Designing a minibinder against bacterial riboflavin kinase

The target was a bacterial riboflavin kinase, the enzyme that phosphorylates riboflavin, or possibly one domain of it. Its site combined hydrophobic side chains from helices and strands with loops bearing glycines, polar groups and further hydrophobic residues.

Target sequence: MGHEGRDADDQDIRRQQAPDSTMRIKGKIAKGIGESGNFLDIPWVNRQLCEKLSFQPWSGTLNIVIDDGDAQQILKEKGKERLVAEQAGFCDALIFPALLNETYQCGIVLPLVPNYSATLIEIVAPIKIKETLGIEDGDEVVVDISL

Starting minibinder, 69 residues: MAFLVDPEVFEEFLRDPRNRRQLEELARERGGLTLEEAFQVLFAFYLGDFERAQRAVRSGSWREDLRRR

Predicted starting complex, target first:
């Protein structure tokens, strides 16, 4: 009966903050076709990514090609954070915190455009991933995505 | 990358046949991109500035501009 007065609130908050779901995908690094760093340098894009991922993105993306045909549909169903377009000619995107190869902080940006490739995942990070990790096009990576 | 660009912008760009021809050329030069992919390369380089991208295509300056990246 007299077990009151402990730090139960702190422990409840900690337990409530544990992630309930993640999705693991595997993909192979692919050469990008565009200048994604240029899009990431647009002020409203940079600002929203920094605010919503809690890191300053390096000016480029790591592109991977995945075999999982359901991954993007799951992301679209589960997405909670949105990059909201502030410039004419742009669409919104979904944003997900993620972890690359179990270690490196990153994020997924999924544009909500009709013709986005179903096998493409684009990753932003505070570092230049290829150079820092010494990985190349064709290498396999694992991404754990917070849903 | 098809990052964030509204497809209507691409279709508007293609209404000028000169723009289509330049994108076809860019697509071939970059290893067989689709026209949409070529547009994404061009439009991203000019940060989504439609008028600037159109001027660069009209003048042919896009070739030199993209080479410097």
């Amino acid at each position: 009966m007299g077990h009151e007065g402990r730090d139960a609130d702190d422990q409840d908050i900690r337990r409530q903050q544990a992630p309930d779901s993640t999705m693991r995908i595997k993909g192979k690094i692919a050469k990008g076709i565009g200048e994604s760093g240029n899009f990431l340098d647009i002020p409203w894009v940079n600002r929203q990514l920094c605010e919503k991922l809690s890191f300053q993105p390096w000016s480029g993306t790591l592109n991977i090609v995945i075999d999982d045909g359901d991954a993007q549909q799951i992301l679209k169903e589960k997405g909670k954070e949105r990059l909201v377009a502030e410039q004419a000619g742009f669409c919104d995107a979904l944003i997900f915190p993620a972890l690359l190869n179990e270690t490196y902080q990153c994020g997924i940006v999924l544009p909500l455009v009709p013709n986005y490739s179903a096998t493409l995942i684009e990753i932003v990070a505070p570092i230049k991933i290829k150079e820092t990790l010494g990985i190349e096009d064709g290498d396999e990576v694992v991404v754990d995505i917070s849903l | 990358m098809a990052f964030l660009v509204d497809p209507e912008v691409f279709e508007e760009f293609l209404r000028d046949p000169r723009n289509r021809r330049q994108l076809e050329e860019l697509a071939r030069e970059r290893g067989g991109l689709t026209l949409e992919e070529a547009f994404q390369v061009l439009f991203a380089f000019y940060l989504g500035d439609f008028e600037r991208a159109q001027r660069a295509v009209r003048s042919g300056s896009w070739r030199e501009d993209l080479r410097r990246r």

All structures and binding changes described here were predicted by computer, not measured. Each step altered the best design so far, called the reference.

At the start, the binder's N-terminal loop lay along the target, with backbone hydrogen bonds from binder Leu4 to target Cys91 and from binder Asp6 to target Gly89. Binder Phe3, Val5 and Ala44 gathered around target Phe39.

The first step combined D6P and V9A, and with these in place predicted binding fell. Binder Asp6 and Val9, the latter in the first helix, had both rested against target Gly89, but the variant could not be placed reliably. Proline lacks the amide hydrogen that a backbone donates to a hydrogen bond, and alanine offers less surface than valine, so either substitution could have loosened this region.

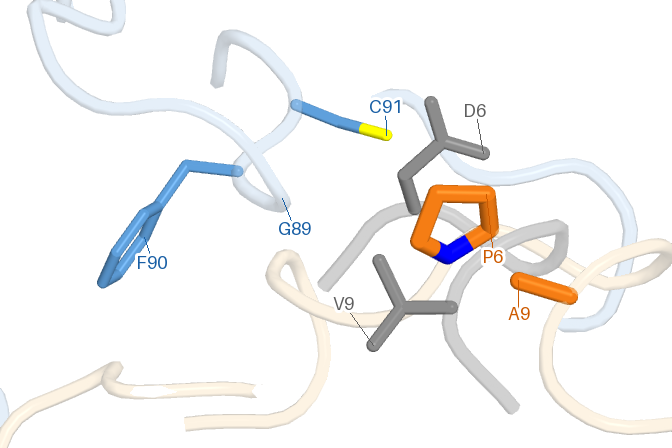
D6P and V9A near target Gly89, Phe90 and Cys91, with old side chains in gray, new ones in orange and target residues in blue. Each close-up shows one of several predicted models, with close polar atoms joined by dashes; the text follows the consensus of the predictions, so the two can differ.

Versus the reference, the variant with D6E and R30W was predicted to be much the weaker binder. Its position on the target was uncertain. Glutamate kept the charge of binder Asp6 while lengthening it, whereas tryptophan put a bulky, neutral ring in the second helix, where Arg30 had grazed target Ile33 and Glu35. Losing a positive charge near that glutamate may have mattered, but the effects could not be separated.

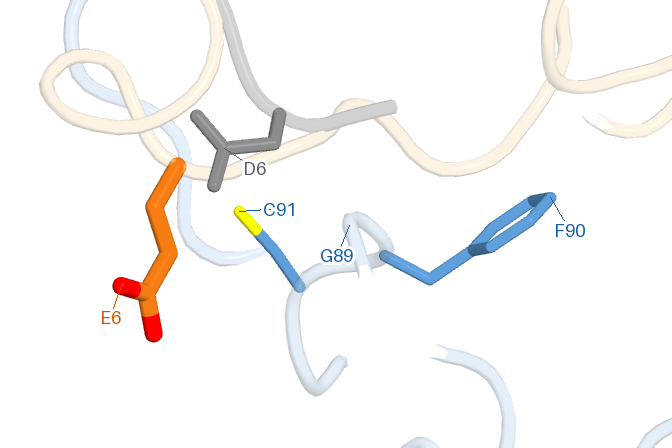
D6E beside target Gly89, Phe90 and Cys91.

With E37Y, modelled binding suffered. Binder Glu37, in the third helix, had only brushed target Ile33. An aromatic ring might seem a good partner for isoleucine, yet no dependable bound arrangement emerged, and the faint original contact did not explain the loss.

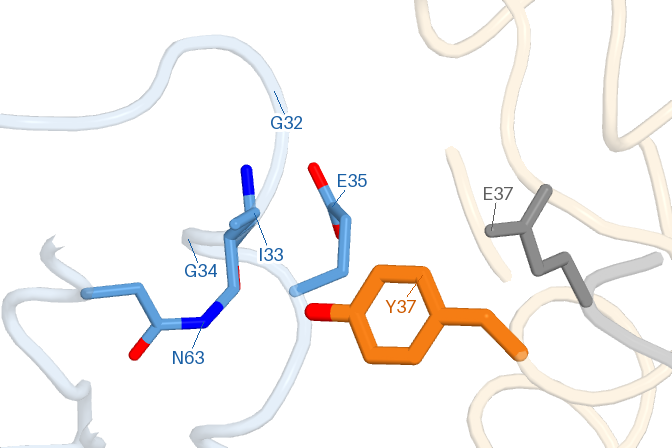
E37Y with target Gly32, Ile33, Gly34, Glu35 and Asn63.

Setting E12R against the reference gave roughly a tie in predicted binding, and Glu12 stayed. Neither side chain at this position in the binder's first helix made lasting contact with the target, which probably explained why even a charge reversal mattered so little.

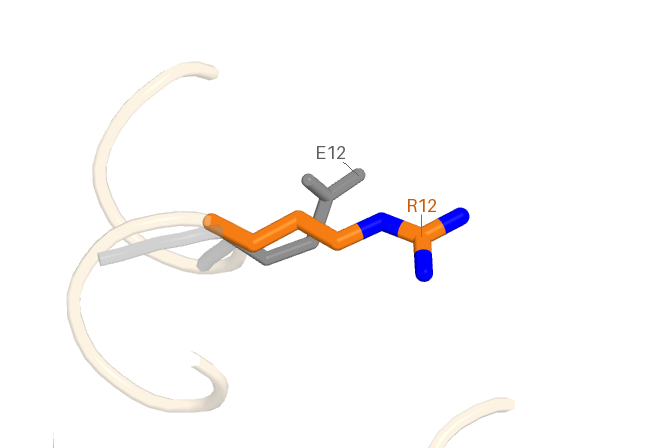
E12R, with no target residue close enough to be drawn.

With R69H in place, computed binding stayed about level. The binder's C-terminal Arg69 had formed a salt bridge with target Glu35, whereas the shorter, mostly neutral histidine found no regular partner. Binder Phe3 also lost its contact with target Phe39. Neither interaction seemed essential in this setting, but the substitution was not kept.

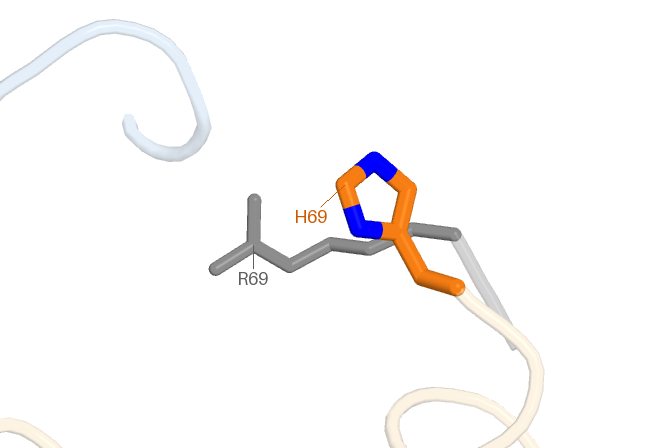
R69H, with the old binder laid onto the new pose and no target residue near enough to draw.

The variant carrying F3Y and F45V was expected to bind more weakly than the reference. Binder Phe3 had leaned on target Phe39, while Phe45, in the binder's third helix, had skimmed target Glu35 and Asn38. The added hydroxyl might have been awkward among hydrophobic neighbours, or valine might have supported the helix poorly. Without a trustworthy structure of the complex, the cause remained open.

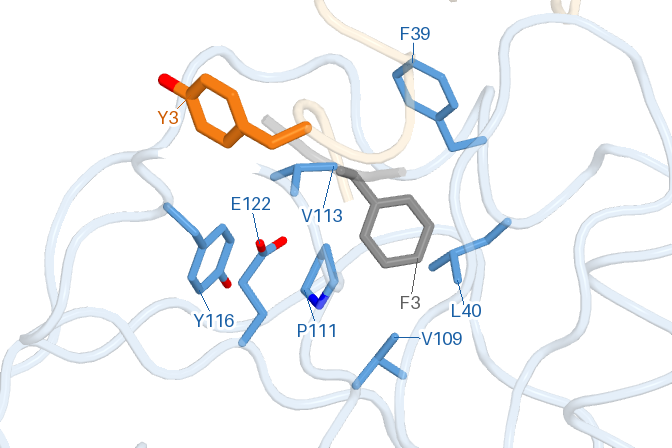
F3Y among target Phe39, Leu40, Val109, Pro111, Val113, Tyr116 and Glu122.

With D6K, predicted binding improved, and this variant became the reference. Binder Lys6 preserved the backbone hydrogen bond to target Gly89 and the contacts with Gly89 and Cys91, and it also reached target Phe90. Binder Phe3 meanwhile slipped off target Phe39. Lysine carries a run of methylene groups that can lie against an aromatic ring, which plausibly helped, although the change in charge could also have contributed.

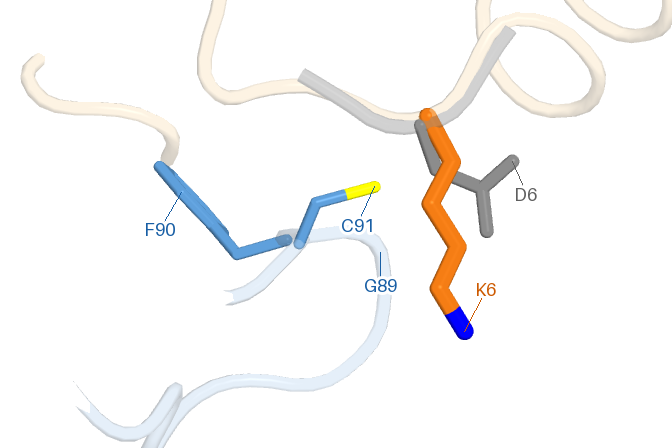
D6K beside target Gly89, Phe90 and Cys91.

Comparing F3V with the new reference, the predicted advantage went to the reference. Binder Phe3 now made only glancing contact with target Pro111, Val113 and Tyr116, and valine did likewise while also brushing target Glu122. Farther away, binder Ala44 gained contact with target Glu35, and binder Leu47 lost target Ile42. Valine branches close to the backbone and may have constrained the loop, but the local contacts offered no clear explanation.

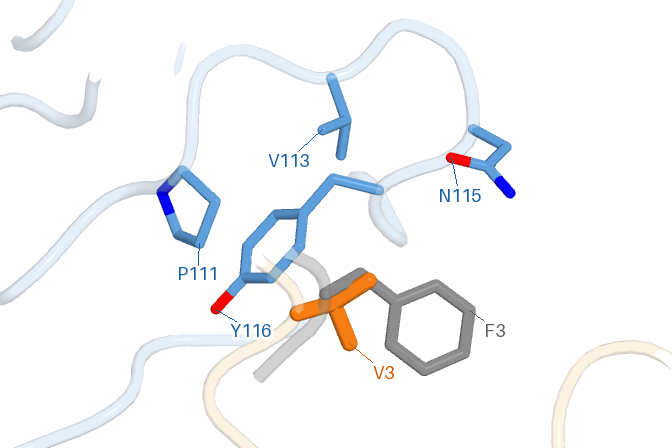
F3V near target Pro111, Val113, Asn115 and Tyr116.

With E36K and E37A in place, predicted binding fell sharply. In the binder's third helix, Glu36 had hydrogen-bonded to target Asn115 and Glu37 had lightly touched target Ile33; the variant had no convincing placement. Lysine cannot accept a hydrogen bond as a carboxylate does, and together the substitutions made this stretch considerably more positive. Either effect might have been responsible.

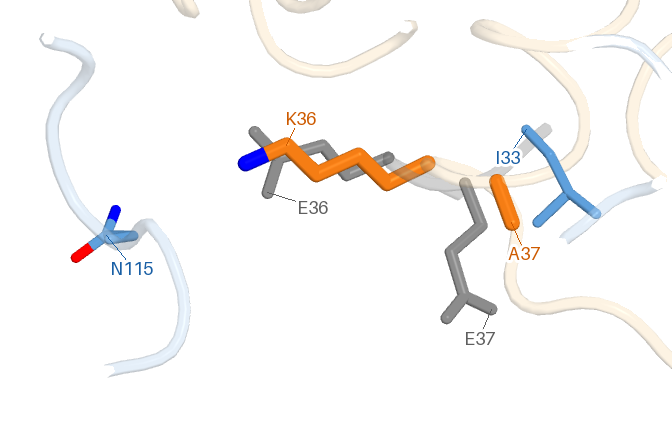
E36K and E37A with target Ile33 and Asn115.

Against the reference, the P7W and G48I variant was modelled as a far weaker binder. Binder Pro7, in the first helix, had sat against target Pro114, and Gly48, in a binder loop, had just reached target Gln87 and Phe90. How the variant would sit was unclear. Proline restricts a backbone and glycine permits unusual turns, so large replacements could have disturbed the binder's shape as well as crowding the interface.

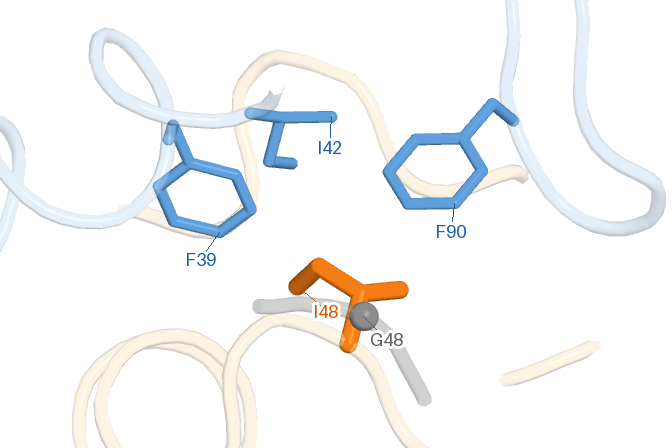
G48I near target Phe39, Ile42 and Phe90.

With M1L and A2H, computed binding was essentially unaffected. At the binder's N-terminus, Met1 had only grazed target Glu122, whereas leucine settled against target Leu40, Val109 and Pro111. Binder His2 met target Ile33 but lacked the hydrogen bond from the Ala2 backbone to target Glu122, and binder Gln40 gained contact with target Phe39. The extra packing may simply have offset the lost bond. Neither substitution was carried forward.

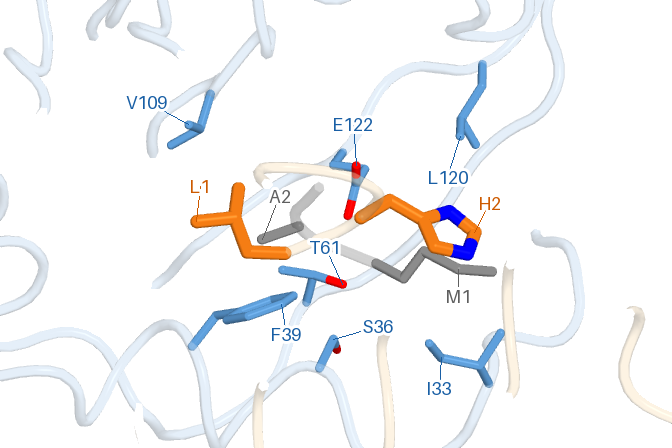
M1L and A2H, with the old binder laid onto the new pose, among target Ile33, Ser36, Phe39, Thr61, Val109, Leu120 and Glu122.

When K6N and A44E were tried together, the reference held a large advantage in predicted binding. The variant could not be positioned with confidence. Asparagine shortened the binder side chain that had reached target Phe90, and glutamate put a charge where the small Ala44, in the binder's third helix, had fitted against target Phe39. Burying a carboxylate against a hydrophobic ring is usually costly, though this step did not isolate that effect.

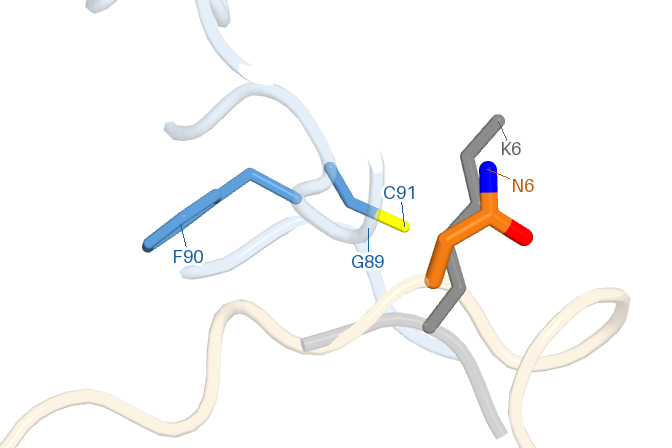
K6N beside target Gly89, Phe90 and Cys91.

With L47Q in place, predicted binding rose, and the substitution joined D6K in the reference. Binder Leu47, in the loop after the third helix, had rested on target Asn38 and Ile42. Gln47 instead made a hydrogen bond through its backbone to target Gln87. Binder Phe43 gained contact with target Phe90 and binder Ala44 with target Asn38, while binder Val41 left target Ile33. The benefit therefore seemed to come from a reseating of this region more than from a direct bond to the new side chain.

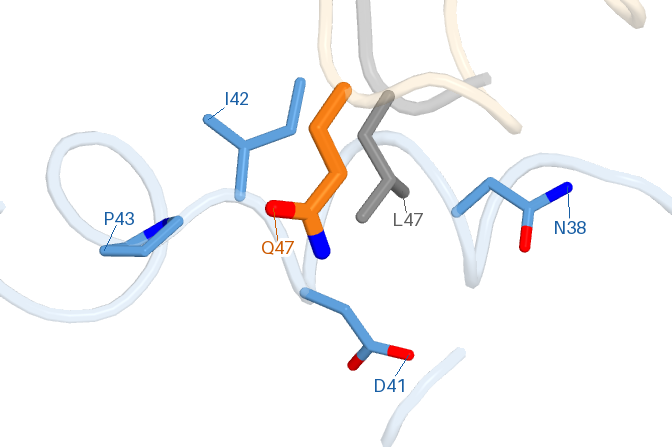
L47Q near target Asn38, Asp41, Ile42 and Pro43.

Versus that reference, the F3G and Q40A variant was predicted to be the stronger binder, and both substitutions were kept. Binder Phe3 had lain against target Pro111, and Gln40, in the binder's third helix, against target Phe39; their small replacements made only faint contacts. Binder Val5 lost target Phe90, but binder Met1 now nestled against target Leu40, Thr61 and Val109. Glycine may have freed the N-terminal loop in a way that valine and tyrosine could not, although Q40A might equally have supplied the gain.

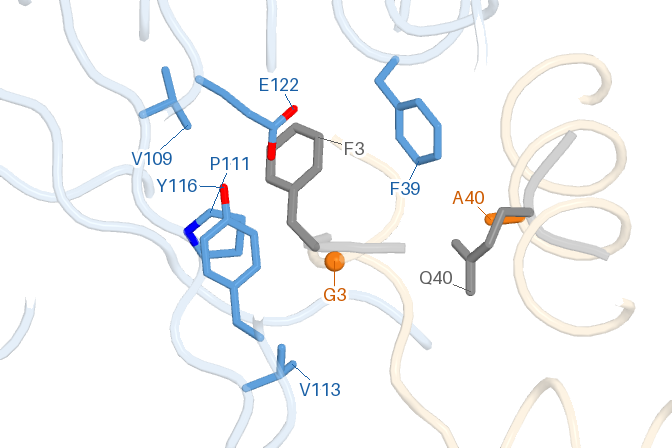
F3G and Q40A with target Phe39, Val109, Pro111, Val113, Tyr116 and Glu122.

With A2V and F10A, modelled binding improved, and the pair entered the reference. Binder Ala2 had scarcely reached target Ile33 and Phe39, whereas the larger valine pressed against both. Position 10, in the binder's first helix, had no persistent target contact before or after. Binder Pro7 gained target Val113, binder Arg69 hydrogen-bonded to target Asn38, and binder Glu37 lost target Ile33. Hydrophobic packing by valine was the most visible explanation, but an indirect effect of F10A remained possible.

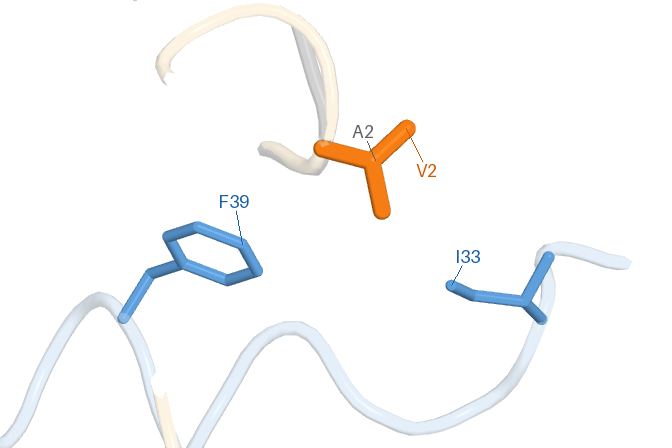
A2V beside target Ile33 and Phe39.

Weighing K6Y and G48H against the reference, the prediction strongly favored the reference. Binder Lys6 had lain along target Gly89, Phe90 and Cys91, with binder Gly48 just touching target Gln87 and Phe90. The variant yielded no reliable complex. Rings at both positions may have crowded the same target loop, or the binder's own loop may have needed its glycine.

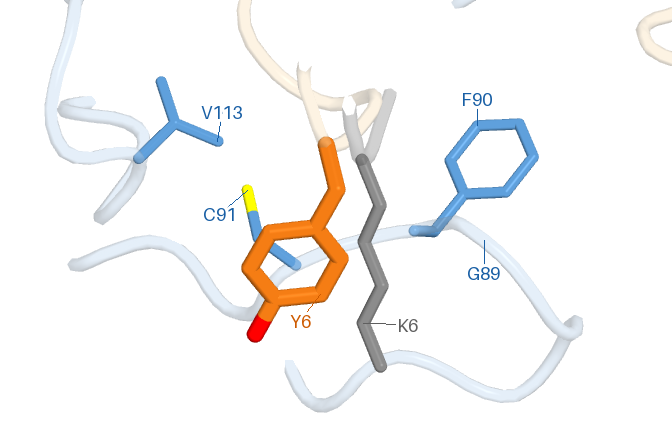
K6Y near target Gly89, Phe90, Cys91 and Val113.

The best design overall carried A2V, F3G, D6K, F10A, Q40A and L47Q. Its predicted binding was far better than that of the start, and its interface was modelled with confidence.

Final sequence: MVGLVKPEVAEEFLRDPRNRRQLEELARERGGLTLEEAFAVLFAFYQGDFERAQRAVRSGSWREDLRRR

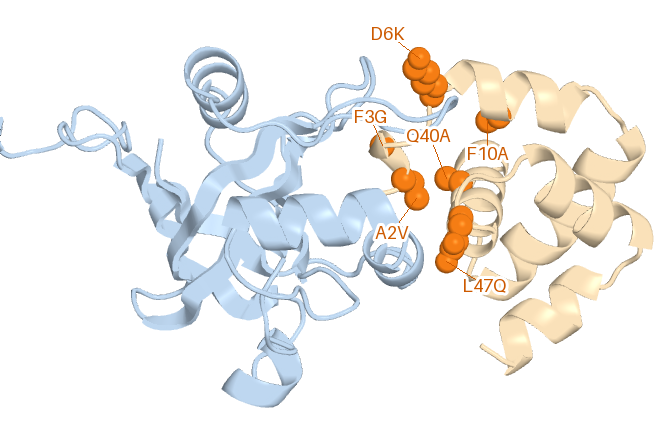
The whole final complex, with the target in pale blue, the binder in pale orange and side chains that differ from the start as orange spheres.

For this target, the predictions favored a binder whose N-terminal loop combined hydrophobic packing with backbone hydrogen bonds. Binder Met1, Val2, Leu4 and Val5 surrounded target Phe39, while the backbones of Met1, Leu4 and Lys6 bonded to target Glu122, Cys91 and Gly89, respectively. Lysine was preferred to aspartate at binder position 6. Glycine at 3 and valine at 2 were favored too, each alongside an alanine substitution elsewhere.

The binder's third helix and the loop beyond it supplied much of the rest, with aromatic Phe43 on target Phe90, small Ala44 on target Asn38 and Phe39, and polar Gln47 preferred to leucine. Binder Arg30 and Arg69 paired with target Glu35, although Arg69 had earlier appeared replaceable. The predictions argued against valine at binder position 3 and tyrosine at 37. More tentatively, since these came only in pairs, they discouraged enlarging Gly48, putting a charge at 44, exchanging Pro7 or Lys6, and removing the negative charges at 36 and 37.